# Exploring an Antibody Interface with a Fatty Acid–CoA Ligase Fragment

The target was a truncated long-chain-fatty-acid–CoA ligase from Carboxydothermus, and the binder was an antibody Fv.

Target sequence: MTPREIEDVFYEYAEVLDVAVVGINEPLATENAVAFVVLKDKAYVEKLLEFCRTKLPPRYIPKKIIPVDFIPKTKTGKVLFGELKEKAI

Starting design: VH: QVQLVQSGAEVKKPGSSVKVSCKASGGTLNSYGISWVRQAPGQGLEWMGGITRIYGTTNYAQKFQGRVTITADESTSTAYMELSSLRSEDTAVYYCARRLEYLDVASGWIAIYNDIWGQGTTVTVSS VL: QSALTQPASVSASPGQSITISCTGTSSDVSSLNSVSWYQQHPGKAPKLLIFDTSSRPSGVSHRFSGSKSGNTASLTISGLQAEDEADYYCSSSISSYQDVFGTGTKVTVL

Backbone model:
Amino acid sequence: MTPREIEDVFYEYAEVLDVAVVGINEPLATENAVAFVVLKDKAYVEKLLEFCRTKLPPRYIPKKIIPVDFIPKTKTGKVLFGELKEKAI
Amino acid sequence: QVQLVQSGAEVKKPGSSVKVSCKASGGTLNSYGISWVRQAPGQGLEWMGGITRIYGTTNYAQKFQGRVTITADESTSTAYMELSSLRSEDTAVYYCARRLEYLDVASGWIAIYNDIWGQGTTVTVSS
Amino acid sequence: QSALTQPASVSASPGQSITISCTGTSSDVSSLNSVSWYQQHPGKAPKLLIFDTSSRPSGVSHRFSGSKSGNTASLTISGLQAEDEADYYCSSSISSYQDVFGTGTKVTVL
Repeated sequence: MTPREIEDVFYEYAEVLDVAVVGINEPLATENAVAFVVLKDKAYVEKLLEFCRTKLPPRYIPKKIIPVDFIPKTKTGKVLFGELKEKAI
Repeated sequence: QVQLVQSGAEVKKPGSSVKVSCKASGGTLNSYGISWVRQAPGQGLEWMGGITRIYGTTNYAQKFQGRVTITADESTSTAYMELSSLRSEDTAVYYCARRLEYLDVASGWIAIYNDIWGQGTTVTVSS
Repeated sequence: QSALTQPASVSASPGQSITISCTGTSSDVSSLNSVSWYQQHPGKAPKLLIFDTSSRPSGVSHRFSGSKSGNTASLTISGLQAEDEADYYCSSSISSYQDVFGTGTKVTVL
């Protein structure tokens, strides 16, 4: 699965306002992925994991889910992955 | 870059209280948790308690339950730790640290680390 | 029991490698999943060396590496240098609400 396909699953959870999945390059090999999520309430992060487990095989679920206040983006809306990687990992 | 600046050294009598402040400079603490950690002379680091970011709760190590109060003021980006009923064994350097949190999927627990530390506040308790 | 046990001291000559263990002393530590490591020079605040068991923050030398196996985490310092002489602490959460520090290890460079 691609990062975008995993992000789409996260967006199905009503509490998710924004998401960026980083470090996924291969559909079957990506166990080093990290998900940055903006949630209405950060306490829902555990329930988000429960939801993801109903939708994704375990190997596609990011190893870390990091609640953040915002995901840095360019003025055109492109995710600034360099800033994310530097801030959180 | 964010720095944590703590209040100055204090000398206290047994039975009194101390309140140590920890102010963020060059940023805010509002998006982060806080840990309070002390170190008695010649001893190791001892976690006292902290504020979680994800749950928004304040938690204390069992040893300090009932004597420690940890608070934060969003408007000033300042956290506080107050320790009451001081004893001579409370003589230590008290550190605040910025607490980062994430959900570790394998364990299902919130994992943490402390990335920025204050300079420490020496509290001496003597009669 | 929720203590994390480290050796009290470790010493080696410049250029050698050392490994510091961090082991749970009770059944509660079987939930030890992510470990952070801190370096502390005398009179200074601790400094983060390793987070998430094996990740290095920006600005930390690649000579520092971390790993975990079972209920034991390890910090390895390769190419030991004089400035590595310090106290080293592991830390982990023992629940979503409780953290703990290891007993600490003094590293001496001979």

HC and LC mark the antibody's heavy and light chains, each numbered sequentially. All structures were modeled, and every statement about binding is a prediction from those models, not a measurement.

In the starting design, CDR-H3 lay along a short target strand. HC L103 and HC V105 formed backbone hydrogen bonds with target I65 and K63, respectively, and both packed against target L49 on the neighboring helix. HC Y102 rested on target K64 and I66.

In CDR-H2, HC I54 and HC Y55 met the same helix, while HC R53 formed a salt bridge with target D69. LC D52 paired with target K64, and LC F51 touched target I89.

## 1. HC L100R + HC Y113F

Predicted binding was improved over the start. In CDR-H3, HC L100 had made no stable contact, whereas arginine packed on target K87 and hydrogen-bonded to the backbone of target E86 and K87. Exposed carbonyls at a helix end are natural partners for arginine, which may explain the gain.

HC F113 traded the tyrosine's hydrogen bond to the target A88 backbone for packing on target I89. Elsewhere, HC R53 and LC D52 stopped packing on target K42 and K64, respectively. This variant became the current lead.

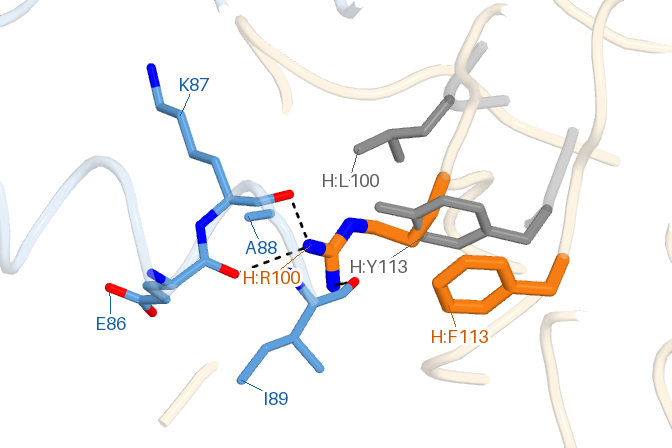
HC L100R + HC Y113F beside target E86, K87, A88 and I89, with old side chains gray, new ones orange and target residues blue. Each close-up shows one of several predicted models, with close polar atoms joined by dashes; only those that persist from model to model count as bonds in the text.

## 2. HC N30S + HC R99Q + HC F113Y

Predicted binding was stronger again, and this variant took over as the current lead. HC positions 30 (CDR-H1) and 99 (CDR-H3) had no persistent target contact before or after, and the restored HC Y113 only grazed target I89. HC I54 gained packing on target K42, and LC D52 regained it on target K64. The benefit may have been indirect, and no single mutation could be credited.

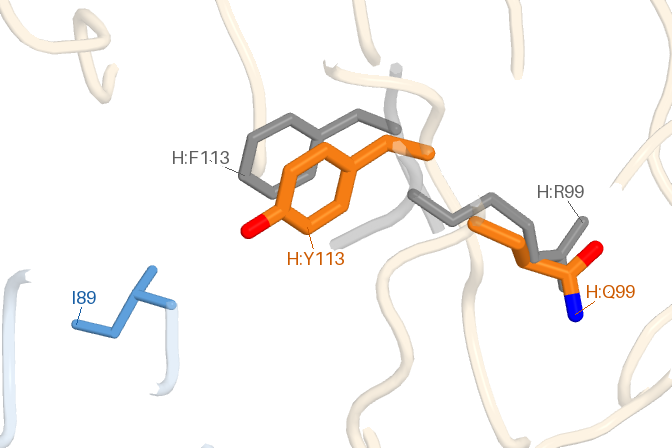
HC F113Y + HC R99Q, shown with target I89.

## 3. HC R53S + HC A111L + LC Q98T

These mutations reduced predicted binding, so the current lead stayed. HC R53 had been hydrogen-bonding to the backbone of target P67, despite lying near the like charge of target K42. The much shorter serine lost that bond, a plausible cause of the decline. HC position 111 and LC position 98 engaged the target in neither design.

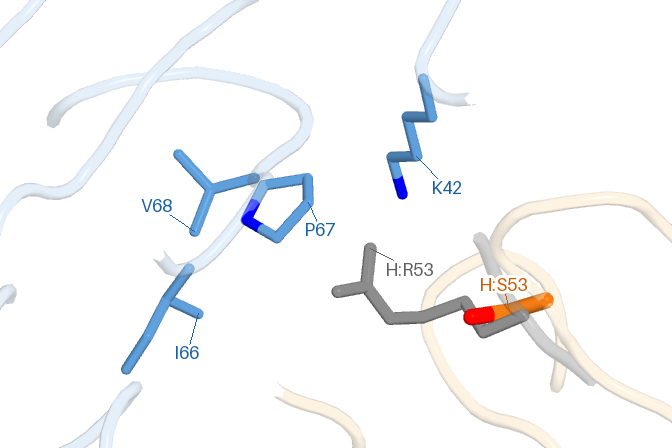
HC R53S with target K42, I66, P67 and V68.

## 4. HC I54F + HC Y102W + HC G108D

Predicted binding was far weaker, and the variant was dropped. HC I54 had packed on target K42 and P67, but phenylalanine kept only P67. HC W102 preserved the tyrosine's contacts with target K64 and I66. HC D108 gained a salt bridge to target R53, which the glycine had merely brushed.

The contacts alone did not explain so large a loss. Bulkier rings may have fitted poorly, or replacing glycine may have strained CDR-H3.

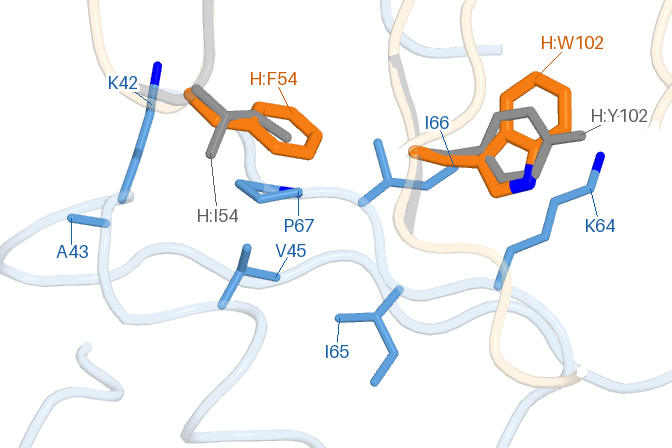
HC I54F + HC Y102W near target K42, V45, K64, I66 and P67.

## 5. LC S93N + LC S95A + LC D99N

Predicted binding was essentially unchanged. None of these CDR-L3 positions held a target contact with either side chain, which probably explains why even removing a charge mattered little. The current lead was kept.

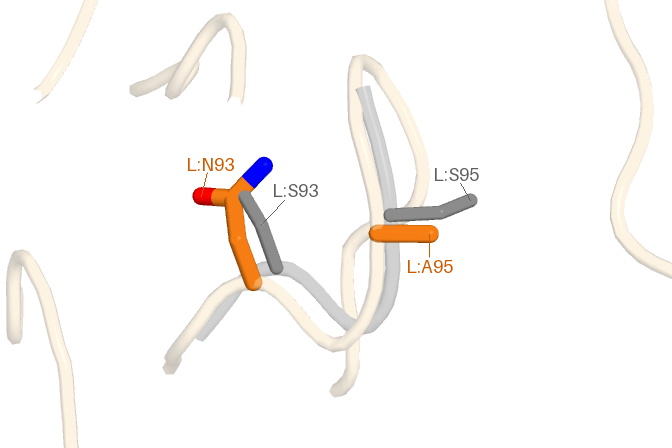
LC S93N + LC S95A, with no target residue near enough to draw.

## 6. HC Y32Q + HC V105F + LC D52V

Predicted binding fell sharply, and the variant was not kept. HC V105 had nestled among target L49, I61, K63 and I65, with its backbone hydrogen-bonded to target R53 and K63. LC D52 had supplied the salt bridge to target K64.

The antibody now sat differently, with HC F105 on target I71 and L80 and LC V52 on target F70. HC Q32 lost the tyrosine's faint touch on target K87. Crowding a valine-sized site, removing the charge pair, or both could have unseated the original arrangement.

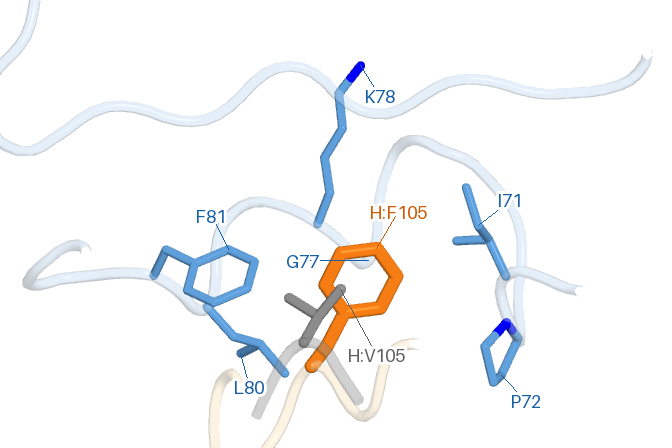
HC V105F near target I71, P72, L80 and F81, with the old binder overlaid on the new pose.

## 7. HC R53S + HC W109L

The result was weaker predicted binding, leaving the current lead in place. Serine again gave up the hydrogen bond from HC R53 to the target P67 backbone. HC position 109 made no lasting contact as tryptophan or leucine, so suspicion fell on the lost arginine.

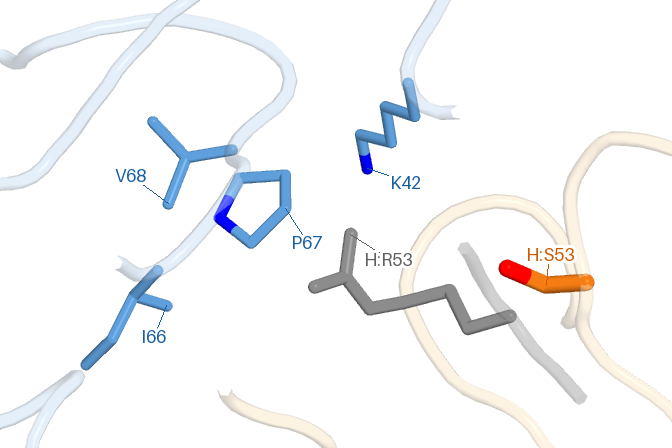
HC R53S alongside target K42, I66, P67 and V68.

## 8. HC I54M + HC L103T

Predicted binding was greatly reduced, and the pair was discarded. No reliable pose emerged, so new contacts could not be assigned. In the current lead, HC L103 packed against target V45, E46, L49 and I65, bridging helix and strand. A smaller, polar threonine would probably cover that patch poorly, while flexible methionine might not reproduce the fit of HC I54 on target K42 and P67.

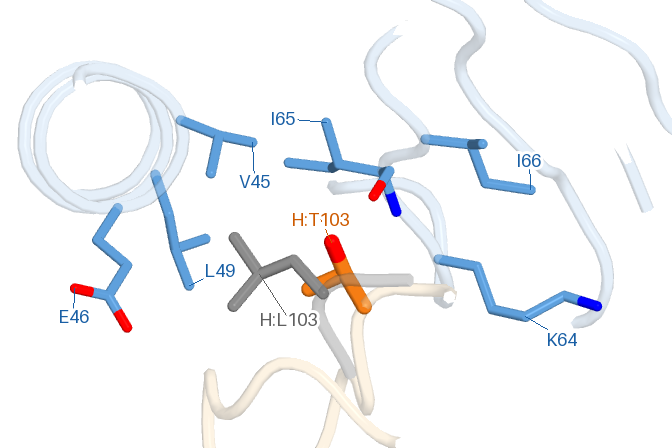
HC L103T by target V45, E46, L49 and I65, with the variant overlaid on the earlier design's pose.

## 9. HC Y32F + LC N33L

This pair left predicted binding about the same and was not adopted. HC Y32 had only skimmed target K87, and phenylalanine made no stable contact, so the hydroxyl appeared dispensable. LC position 33, in CDR-L1, engaged the target as neither asparagine nor leucine.

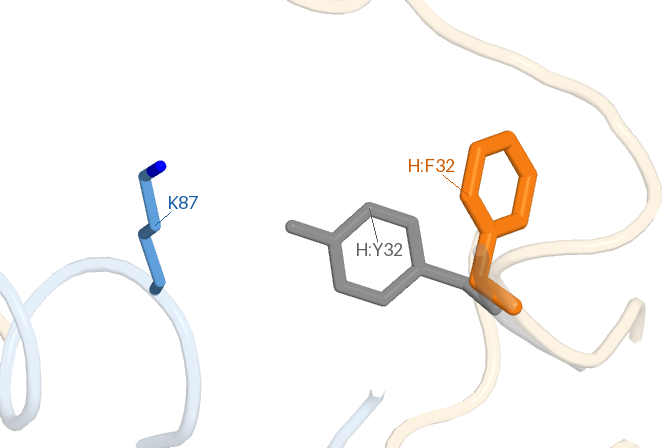
HC Y32F with target K87.

## 10. HC A111L + LC Q98T

Predicted binding held level, and the current lead remained. Neither position gained or lost a target contact. Because this was variant 3 without HC R53S, the comparison pointed to the arginine's removal as the source of that earlier decline.

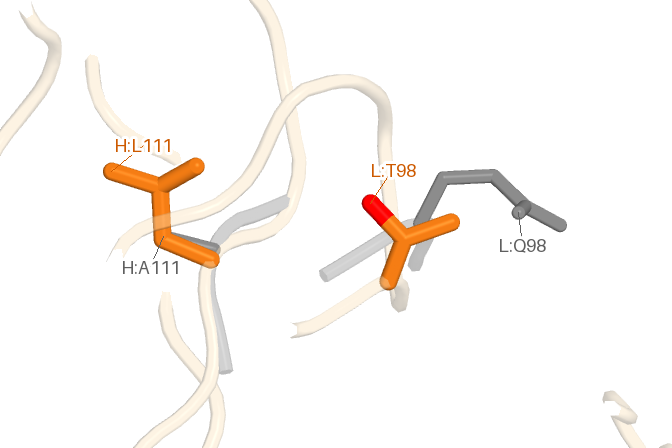
HC A111L + LC Q98T, with no target residue within drawing range.

## 11. HC I54G + HC L103F

Predicted binding was much weaker, with no dependable pose, and the variant was set aside. Glycine removed the side chain that had packed on target K42 and P67. Phenylalanine kept HC position 103 hydrophobic, but its rigid ring may not have fitted between target V45, L49 and I65 as leucine had. Either mutation could have been responsible.

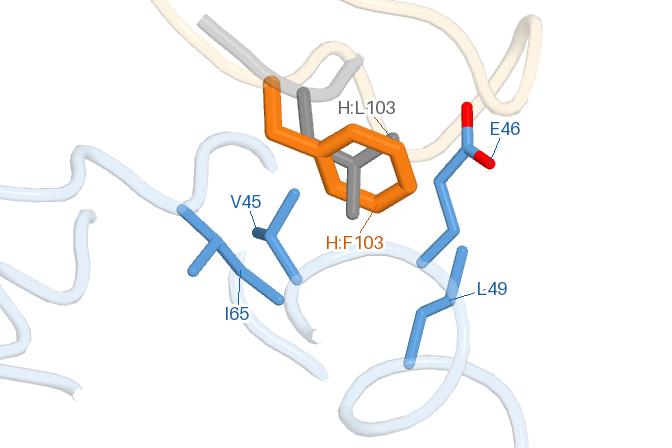
HC L103F among target V45, E46, L49 and I65.

## 12. HC I54L + HC Y102R + HC Y113F

A large reduction in predicted binding followed, and the current lead stood. The complex could not be modeled with confidence. HC R102 replaced the ring resting on target K64 and I66 with a positive charge, which the lysine might repel. HC L54 kept isoleucine's size but changed its branching. HC F113, at a position that had been grazing target I89, seemed a less likely cause, having been part of variant 1.

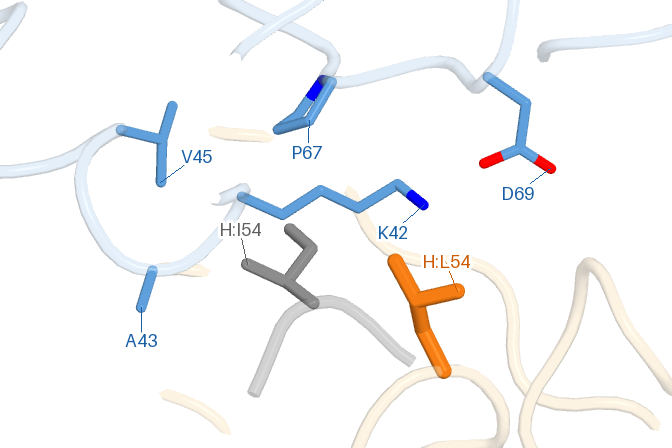
HC I54L near target K42, A43, V45, P67 and D69, with the variant overlaid on the earlier design's pose.

## 13. LC Y97F + LC D99L

Predicted binding showed no real change, so neither mutation was carried forward. Both CDR-L3 positions remained without steady contacts. HC I110 picked up packing on target E46, with no evident benefit.

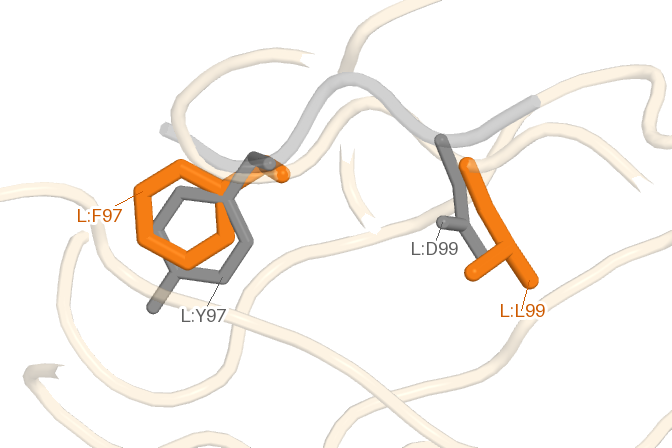
LC Y97F + LC D99L, with no target residue close enough to show.

## 14. LC S93N + LC Q98T

Here too, predicted binding was about unchanged, and the current lead was retained. These polar swaps in CDR-L3 neither made nor broke a target contact.

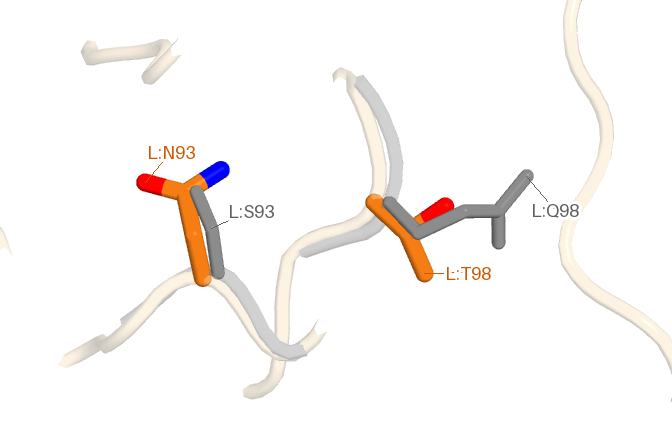
LC S93N + LC Q98T, with no target residue near enough to appear.

## 15. HC I110R + LC D52K + LC S96K

Predicted binding dropped steeply, no credible pose was found, and the variant was not kept. HC I110 had lightly touched target V45 and E46, and LC S96 had brushed target E46. Positive charges might have complemented that glutamate, but LC D52K replaced the salt-bridge partner of target K64 with another lysine. Repulsion there was a plausible cause, though untested alone.

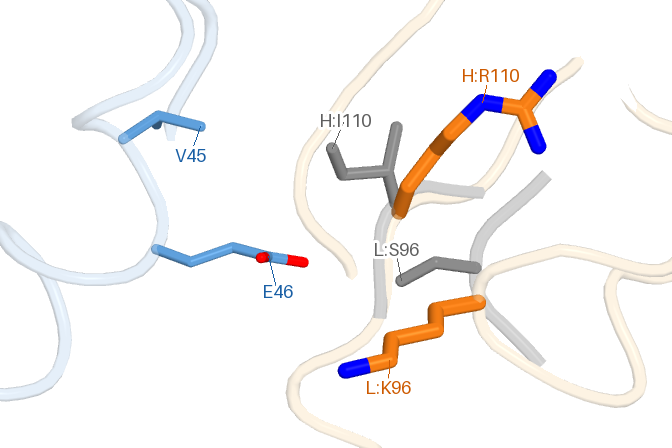
HC I110R + LC S96K by target V45 and E46, with the variant overlaid on the earlier design's pose.

## The final design and what this target favors

Variant 2 was the best overall, with a confidently modeled interface and far stronger predicted binding than the start. Its net mutations were HC N30S + HC R99Q + HC L100R.

Final design: VH: QVQLVQSGAEVKKPGSSVKVSCKASGGTLSSYGISWVRQAPGQGLEWMGGITRIYGTTNYAQKFQGRVTITADESTSTAYMELSSLRSEDTAVYYCARQREYLDVASGWIAIYNDIWGQGTTVTVSS VL: QSALTQPASVSASPGQSITISCTGTSSDVSSLNSVSWYQQHPGKAPKLLIFDTSSRPSGVSHRFSGSKSGNTASLTISGLQAEDEADYYCSSSISSYQDVFGTGTKVTVL

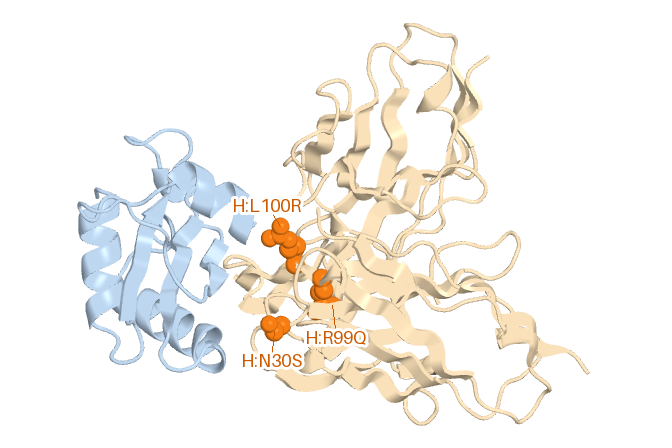
The whole final complex, with the target pale blue, the binder pale orange and side chains that differ from the start as orange spheres.

The predictions favored a core of medium-sized aliphatic side chains: HC L103 and HC V105 on the patch around target L49 and I65, their backbones paired with the target strand, and HC I54 on target P67. HC Y102 supplied an aromatic ring over target K64 and I66. Every variant altering these positions had much weaker predicted binding, although each carried several mutations.

Around that core, the models favored arginines that reached the target backbone: HC R53 at target P67, and HC R100, in the final model, at target K87 and I89. They also favored an acidic LC D52 opposite target K64. HC Y55 on target A43 and E46 and LC F51 on target I89 completed the interface but were never varied.

The predictions argued against reshaping the core residues, shortening HC R53 or placing positive charge beside target K64. Mutations at noncontacting CDR-L3 positions were tolerated but brought no predicted gain.